Interviewer: How can a nanobody grip a helical surface where acids and lysines lie among tyrosines and small hydrophobic groups? That is the problem posed by this bacteriohemerythrin from Halanaerobiaceae, or possibly one domain of it.

The target sequence is MFEWKDSYSVGIEEIDKQHKNLLGIGEELVYVMENTTKGLDQYDEIKRLLKELYDYTVYHFTAEEKLMKKYDFIDLPSHQFQHKLFVKKIEEIDLDEFDNDQIDSTFKIMEFLSNWITNHILKIDPQYSKVLREKGVR

The starting nanobody is QVQLQESGGGLVQAGGSLRLSCAGSGRTRGIPAMAWFRQAPGKEREFVSSIEWLDGDAVYRDSVKGRFTIARDNAANAVYLQMNSLKPEDTAVYYCAAKNYKTGSYYWGQGTQVTVSS

Predicted complex (target, then binder):
Amino acid sequence: MFEWKDSYSVGIEEIDKQHKNLLGIGEELVYVMENTTKGLDQYDEIKRLLKELYDYTVYHFTAEEKLMKKYDFIDLPSHQFQHKLFVKKIEEIDLDEFDNDQIDSTFKIMEFLSNWITNHILKIDPQYSKVLREKGVR
Amino acid sequence: QVQLQESGGGLVQAGGSLRLSCAGSGRTRGIPAMAWFRQAPGKEREFVSSIEWLDGDAVYRDSVKGRFTIARDNAANAVYLQMNSLKPEDTAVYYCAAKNYKTGSYYWGQGTQVTVSS
Repeated sequence: MFEWKDSYSVGIEEIDKQHKNLLGIGEELVYVMENTTKGLDQYDEIKRLLKELYDYTVYHFTAEEKLMKKYDFIDLPSHQFQHKLFVKKIEEIDLDEFDNDQIDSTFKIMEFLSNWITNHILKIDPQYSKVLREKGVR
Repeated sequence: QVQLQESGGGLVQAGGSLRLSCAGSGRTRGIPAMAWFRQAPGKEREFVSSIEWLDGDAVYRDSVKGRFTIARDNAANAVYLQMNSLKPEDTAVYYCAAKNYKTGSYYWGQGTQVTVSS
């Protein structure tokens, strides 16, 4: 889950860097969750990483939307809607009462988010990145 | 968390040029903007220039517009300030600053002295 591949590049250096960072947070979170199911007590670290995942997702989506707005990308509202749905999925995780019973449901959410990110980067982001690259954005 | 190292300051005659460099190090996942500020003796620190990391948009203080150019190097995590047509009024300690994406506040460098003689 959350593995970066060179095929994920959208040809915009700062966006590729942010995609790698976002995937890196997800990968670290899954690793810590796996250790916790093996009996290591890392619930505080899981909560910290979930908060970091949320914060970085908002930062990254804001950056993408800023670029799309700057260059008048026609389908910006559709992208914003998809971004809101992704953020809402992260928000389903109750950080205040996180315990061992929630770990299995959180793994399912992380698996969904990983597949969503991969599809979004491969199928959706090129819609705007291709247009922006034609305008000289690198 | 973020450490900034300025370089390139020094003594130069009026009309001359200097190029300041600022390299960032330390753990961070994002720096949305970097900036230069300056402080002359007995005065408040003042904004000089900023650059957005995402798209390279630059803003300049009016008094330096046309003389100073800010640039970024994404691969080096560095920002530069090319200062041309320097005036004695440009004499100050120049500080590099990096914006924290979570809080919007700045991380500060230690500063580099620029002295412009008549």

Designer: Every structure and effect here is a prediction, and real binding may differ. Numbering is sequential along each chain, without an antibody scheme.

Interviewer: What does R27T, in the binder's CDR1 loop, do?

Designer: Computed binding is essentially unchanged, so the starting design stays. Binder Arg27 sits near the like-charged target Arg48. Threonine removes that possible repulsion but finds no lasting partner.

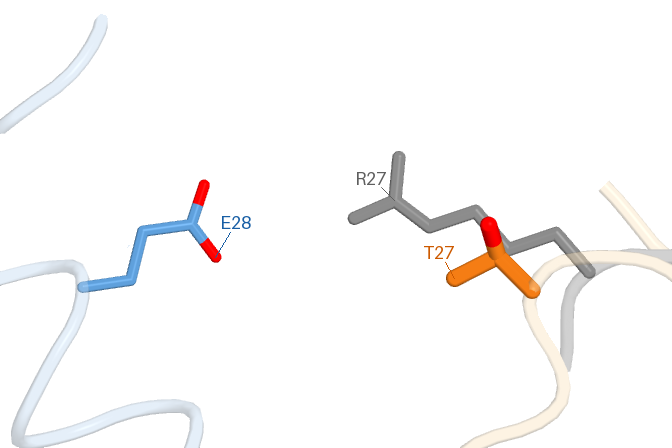
R27T near target Glu28, with the old side chain gray, the new one orange and target residues blue. Each close-up shows one of several predicted models, with close polar atoms joined by dashes; the text goes by what most predictions agree on, which may be fewer bonds.

Interviewer: And R29I/Y101W, in CDR1 and CDR3?

Designer: The mutant ranks about level and is not kept. Binder Arg29 forms salt bridges with target Glu28 and Glu52, whereas isoleucine only rests against target Asn21. Tryptophan at binder position 101 keeps the tyrosine's contacts with target Tyr56 and Tyr59 and adds Asp55. The mutations may offset each other, or both may matter little.

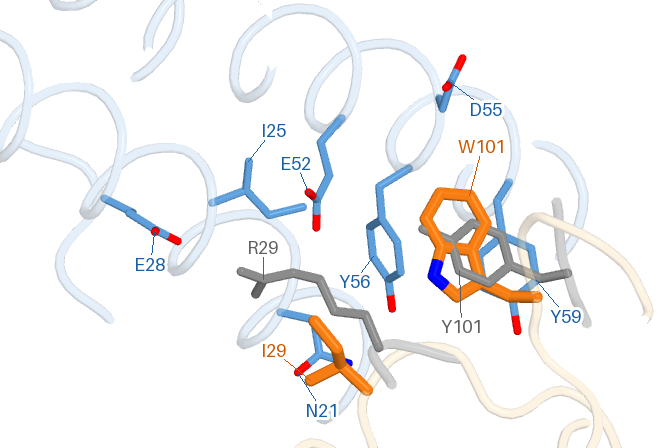
R29I/Y101W with target Asn21, Glu28, Glu52, Asp55, Tyr56 and Tyr59.

Interviewer: What about L54N/D55S in CDR2?

Designer: It is expected to reduce affinity sharply, and the mutant cannot be placed reliably on the target. Binder Leu54 lies against target Glu14, Ala63 and Leu67, while binder Asp55 pairs with target Lys70. Removing a hydrophobic contact and a charge together probably undermines the loop's hold, though their shares are unknown.

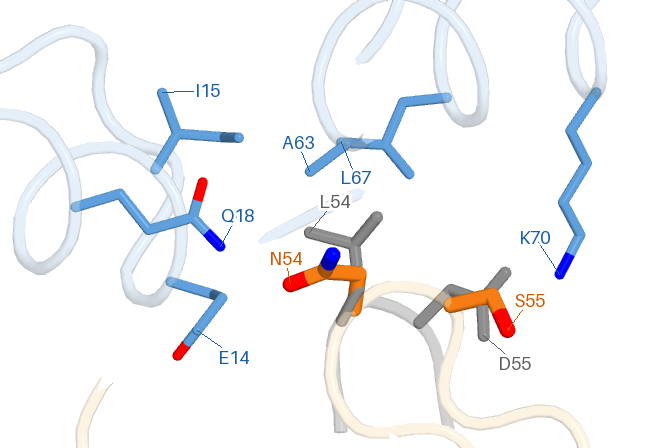
L54N/D55S laid onto the earlier pose, with target Glu14, Ala63, Leu67 and Lys70.

Interviewer: How does D57Y/K102R fare?

Designer: The predicted effect is neutral, so we stay with the starting design. In CDR2, Tyr57 gives up the aspartate's salt bridge to target Lys70. In CDR3, Arg102 gains one to target Asp55, which the lysine only grazes, but also approaches the positive target Lys51. Gains and losses plausibly cancel.

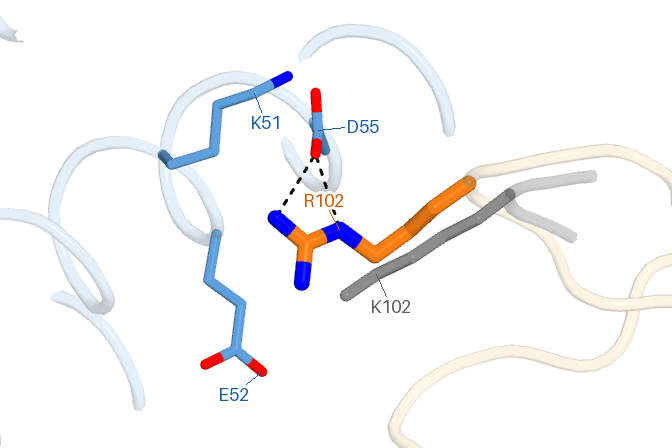
K102R with target Lys51, Glu52 and Asp55.

Interviewer: What happens with P32V/L54I?

Designer: Computed binding goes up strongly, making this the best design so far. In CDR1, Val32 settles against target Tyr59, which proline hardly reaches, and neighbouring Ile31 gains a backbone hydrogen bond to that tyrosine. Binder Ile54 keeps the leucine's contacts and adds target Lys66, while binder Asp55 gains a backbone hydrogen bond to target Lys70. These branched side chains may seat both loops better, but neither earns the credit alone.

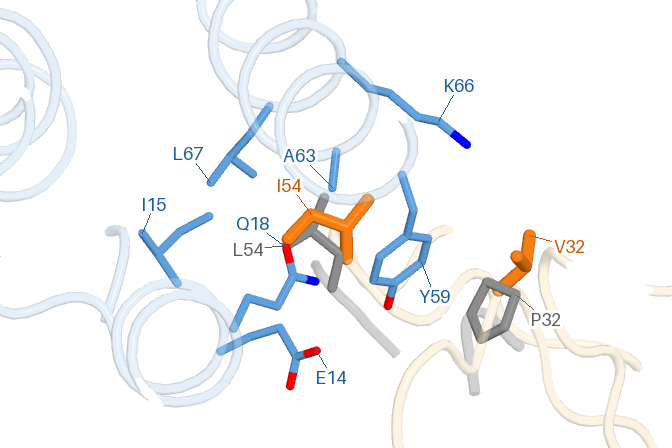
P32V/L54I with target Glu14, Tyr59, Ala63, Lys66 and Leu67.

Interviewer: Building on that, what of I31W/E52W?

Designer: It ranks far worse, with no dependable binding pose. In the best design so far, binder Ile31 has its backbone bond to target Tyr59, and Glu52 in CDR2 forms a salt bridge with target Lys66. Either bulky tryptophan could disturb that arrangement.

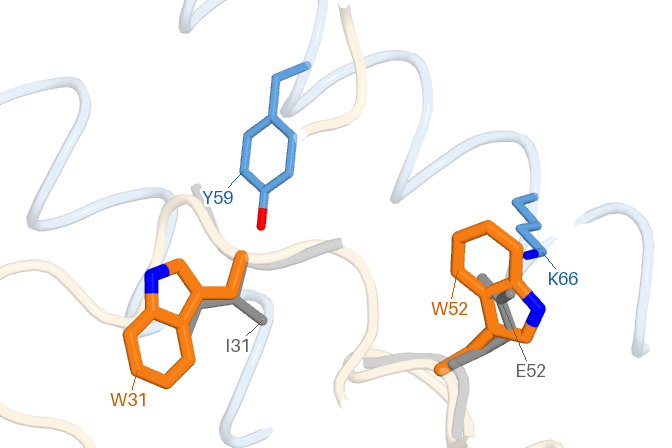
I31W/E52W overlaid on the earlier pose, with target Tyr59 and Lys66.

Interviewer: And E52W alone?

Designer: The predicted effect is strongly negative, and the pose is again uncertain. This mutation is therefore enough for such a loss, leaving Trp31 unjudged. Target Lys66 apparently favors an acidic partner, though the ring's bulk could matter as much as the missing charge.

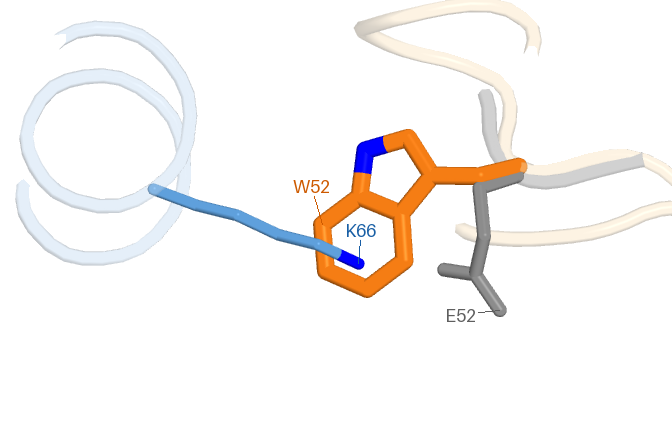
E52W overlaid on the earlier pose, with target Lys66.

Interviewer: What does I54F/D57E do in CDR2?

Designer: Computed binding goes down steeply, and no convincing pose emerges. Binder Ile54 fits against target Ala63 and Leu67, where a rigid ring may be awkward. Glutamate keeps the charge that binder Asp57 offers target Lys70, but lengthens its reach. I suspect the phenylalanine more, without being able to separate them.

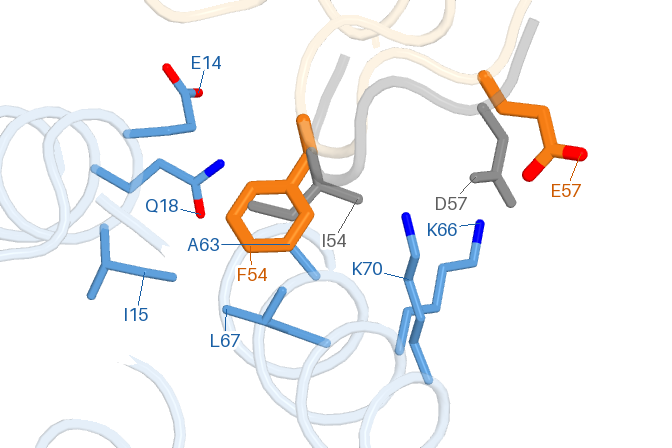
I54F/D57E with target Glu14, Ala63, Lys66, Leu67 and Lys70.

Interviewer: How about W53L, in the same loop?

Designer: That mutant ranks worse and is set aside. Both tryptophan and leucine only brush target Glu14, but the backbone hydrogen bonds from binder Ile31 to target Tyr59 and from binder Asp55 to target Lys70 disappear. Binder Asp55 regains a salt bridge to that lysine, while binder Arg27 nears target Arg48. The cost seems indirect, perhaps through loop positioning.

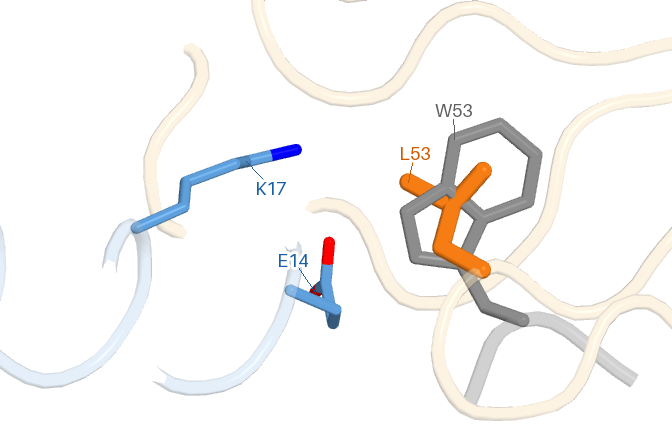
W53L with target Glu14 and Lys17.

Interviewer: And R29E/G30L in CDR1?

Designer: This is expected to enhance affinity, and it becomes the best design so far. Binder Glu29 gives up the arginine's salt bridge to target Glu52, lies against target Lys17 and Asn21, and makes a backbone hydrogen bond to target Tyr56. Binder Leu30 holds no consistent contact. Elsewhere, binder Arg27 now hydrogen-bonds to target Asn21, and binder Trp53 to target Glu14. An acid may suit the neighbourhood of Lys17, but replacing flexible glycine could also reshape the loop.

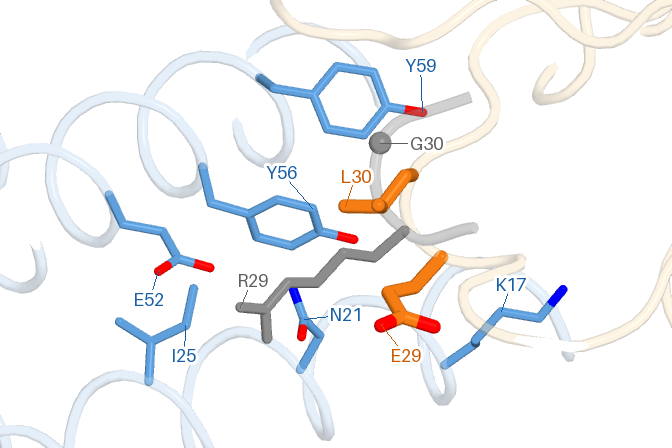
R29E/G30L with target Lys17, Asn21, Glu52, Tyr56 and Tyr59.

Interviewer: What does W53L do in this background?

Designer: Here the predicted effect is positive, so it joins the best design so far. Leucine loses the tryptophan's hydrogen bond and packing with target Glu14, and the contacts do not explain the gain. The same mutation has opposite effects in different backgrounds, which suggests that position 53 depends on how CDR1 sits.

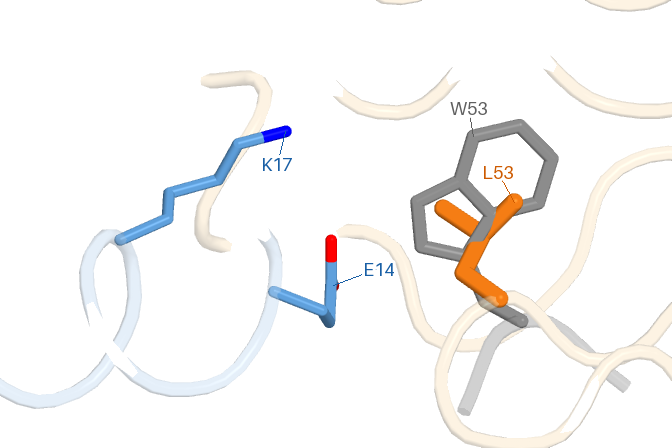
W53L in the updated background, with target Glu14 and Lys17.

Interviewer: What about I54F/D55G?

Designer: It ranks much worse. Binder Phe54 still meets target Glu14, Ile15 and Ala63, but trades Leu67 for Gln18. Glycine loses binder Asp55's salt bridge, now to target Lys66, and its backbone bond to target Lys70. Framework residues Ala75 and Asn77 also let go of target Glu13 and Lys17, hinting at a shifted binder. Phenylalanine is again suspect, but again has company.

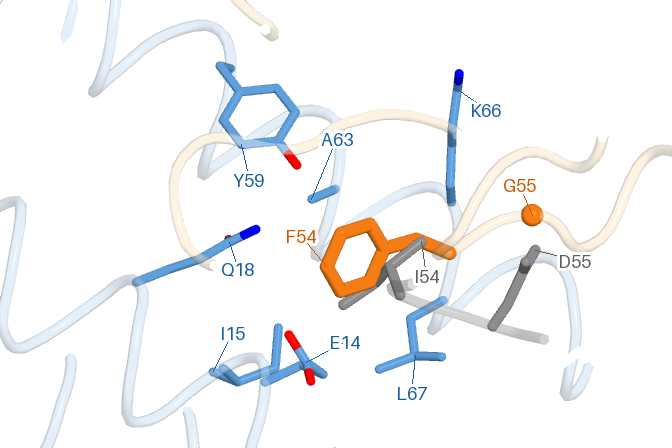
I54F/D55G with target Glu14, Ile15, Gln18, Ala63, Lys66 and Leu67.

Interviewer: How does Y101H in CDR3 fare?

Designer: A large reduction in affinity is expected. Binder Tyr101 spans target Asp55, Tyr56 and Tyr59, whereas histidine reaches only Tyr59, and binder Ile31 loses its backbone bond there. The smaller, more polar ring probably covers this aromatic patch too poorly.

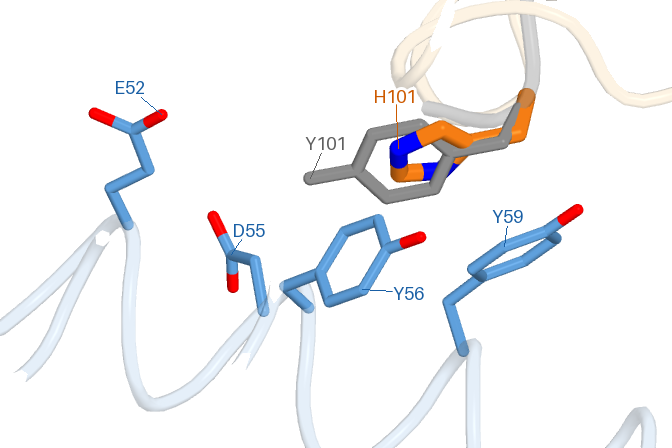
Y101H with target Asp55, Tyr56 and Tyr59.

Interviewer: And E29Y/L53W?

Designer: Computed binding goes down a long way. Binder Tyr29 keeps the backbone bond to target Tyr56 but leaves target Lys17, and binder Arg27 loses its hydrogen bond to target Asn21. Binder Trp53 recovers its bond to target Glu14. Restoring tryptophan undoes a moderate gain, so the larger drop suggests that replacing the glutamate costs something too.

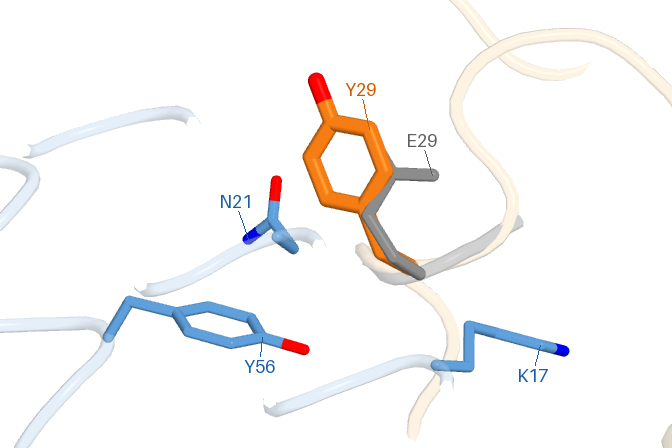
E29Y with target Lys17, Asn21 and Tyr56.

Interviewer: What happens with T28S/Y101G?

Designer: The predicted effect is heavily negative. In CDR1, both threonine and serine at position 28 only skim the target. Glycine at binder position 101 abandons target Asp55, Tyr56 and Tyr59. CDR1 rearranges, with Leu30 taking up target Asp55 and Tyr56 while Glu29 leaves target Lys17 and Asn21. Given the histidine result, the missing ring is the likelier cause, though serine may contribute.

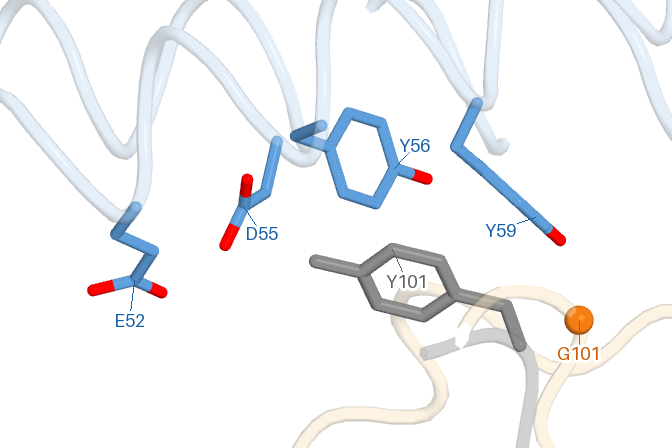
Y101G with target Asp55, Tyr56 and Tyr59.

Interviewer: Which design comes out best overall?

Designer: The one carrying R29E/G30L/P32V/W53L/L54I. It ranks far better than the start, and its interface is predicted with confidence.

Its sequence is QVQLQESGGGLVQAGGSLRLSCAGSGRTELIVAMAWFRQAPGKEREFVSSIELIDGDAVYRDSVKGRFTIARDNAANAVYLQMNSLKPEDTAVYYCAAKNYKTGSYYWGQGTQVTVSS

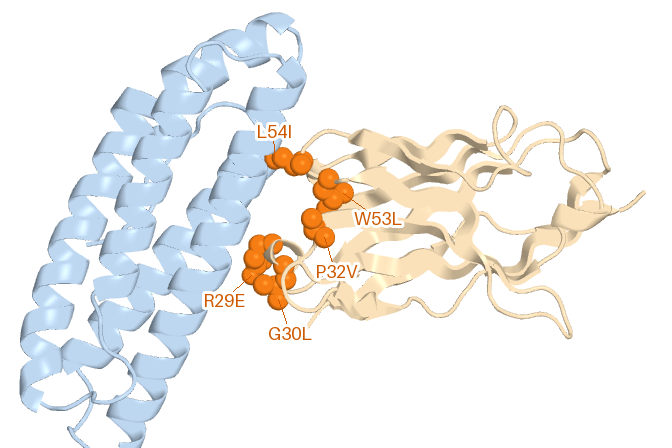
The final complex, with the target pale blue, the binder pale orange and side chains that differ from the start as orange spheres.

Interviewer: So what does this target want from a binder?

Designer: The predictions favor a branched hydrophobic residue, Ile54, against target Ile15, Ala63 and Leu67, flanked by binder acids Glu52 and Asp55 facing target Lys66 and Lys70. They favor a large aromatic at binder position 101 over target Tyr56 and Tyr59, with binder Lys102 pairing with target Asp55. In CDR1, the favored arrangement has Val32 against target Tyr59, Glu29 beside target Lys17, and backbone hydrogen bonds to the target's tyrosines.

They argue against tryptophan at binder position 52 and against shrinking position 101. Less firmly, since these mutations come in pairs, they disfavor phenylalanine or asparagine at 54, losing the acid at 55, and tyrosine at 29. Leucine at 53 is favored only alongside Glu29 and Leu30, so that position needs judging together with CDR1.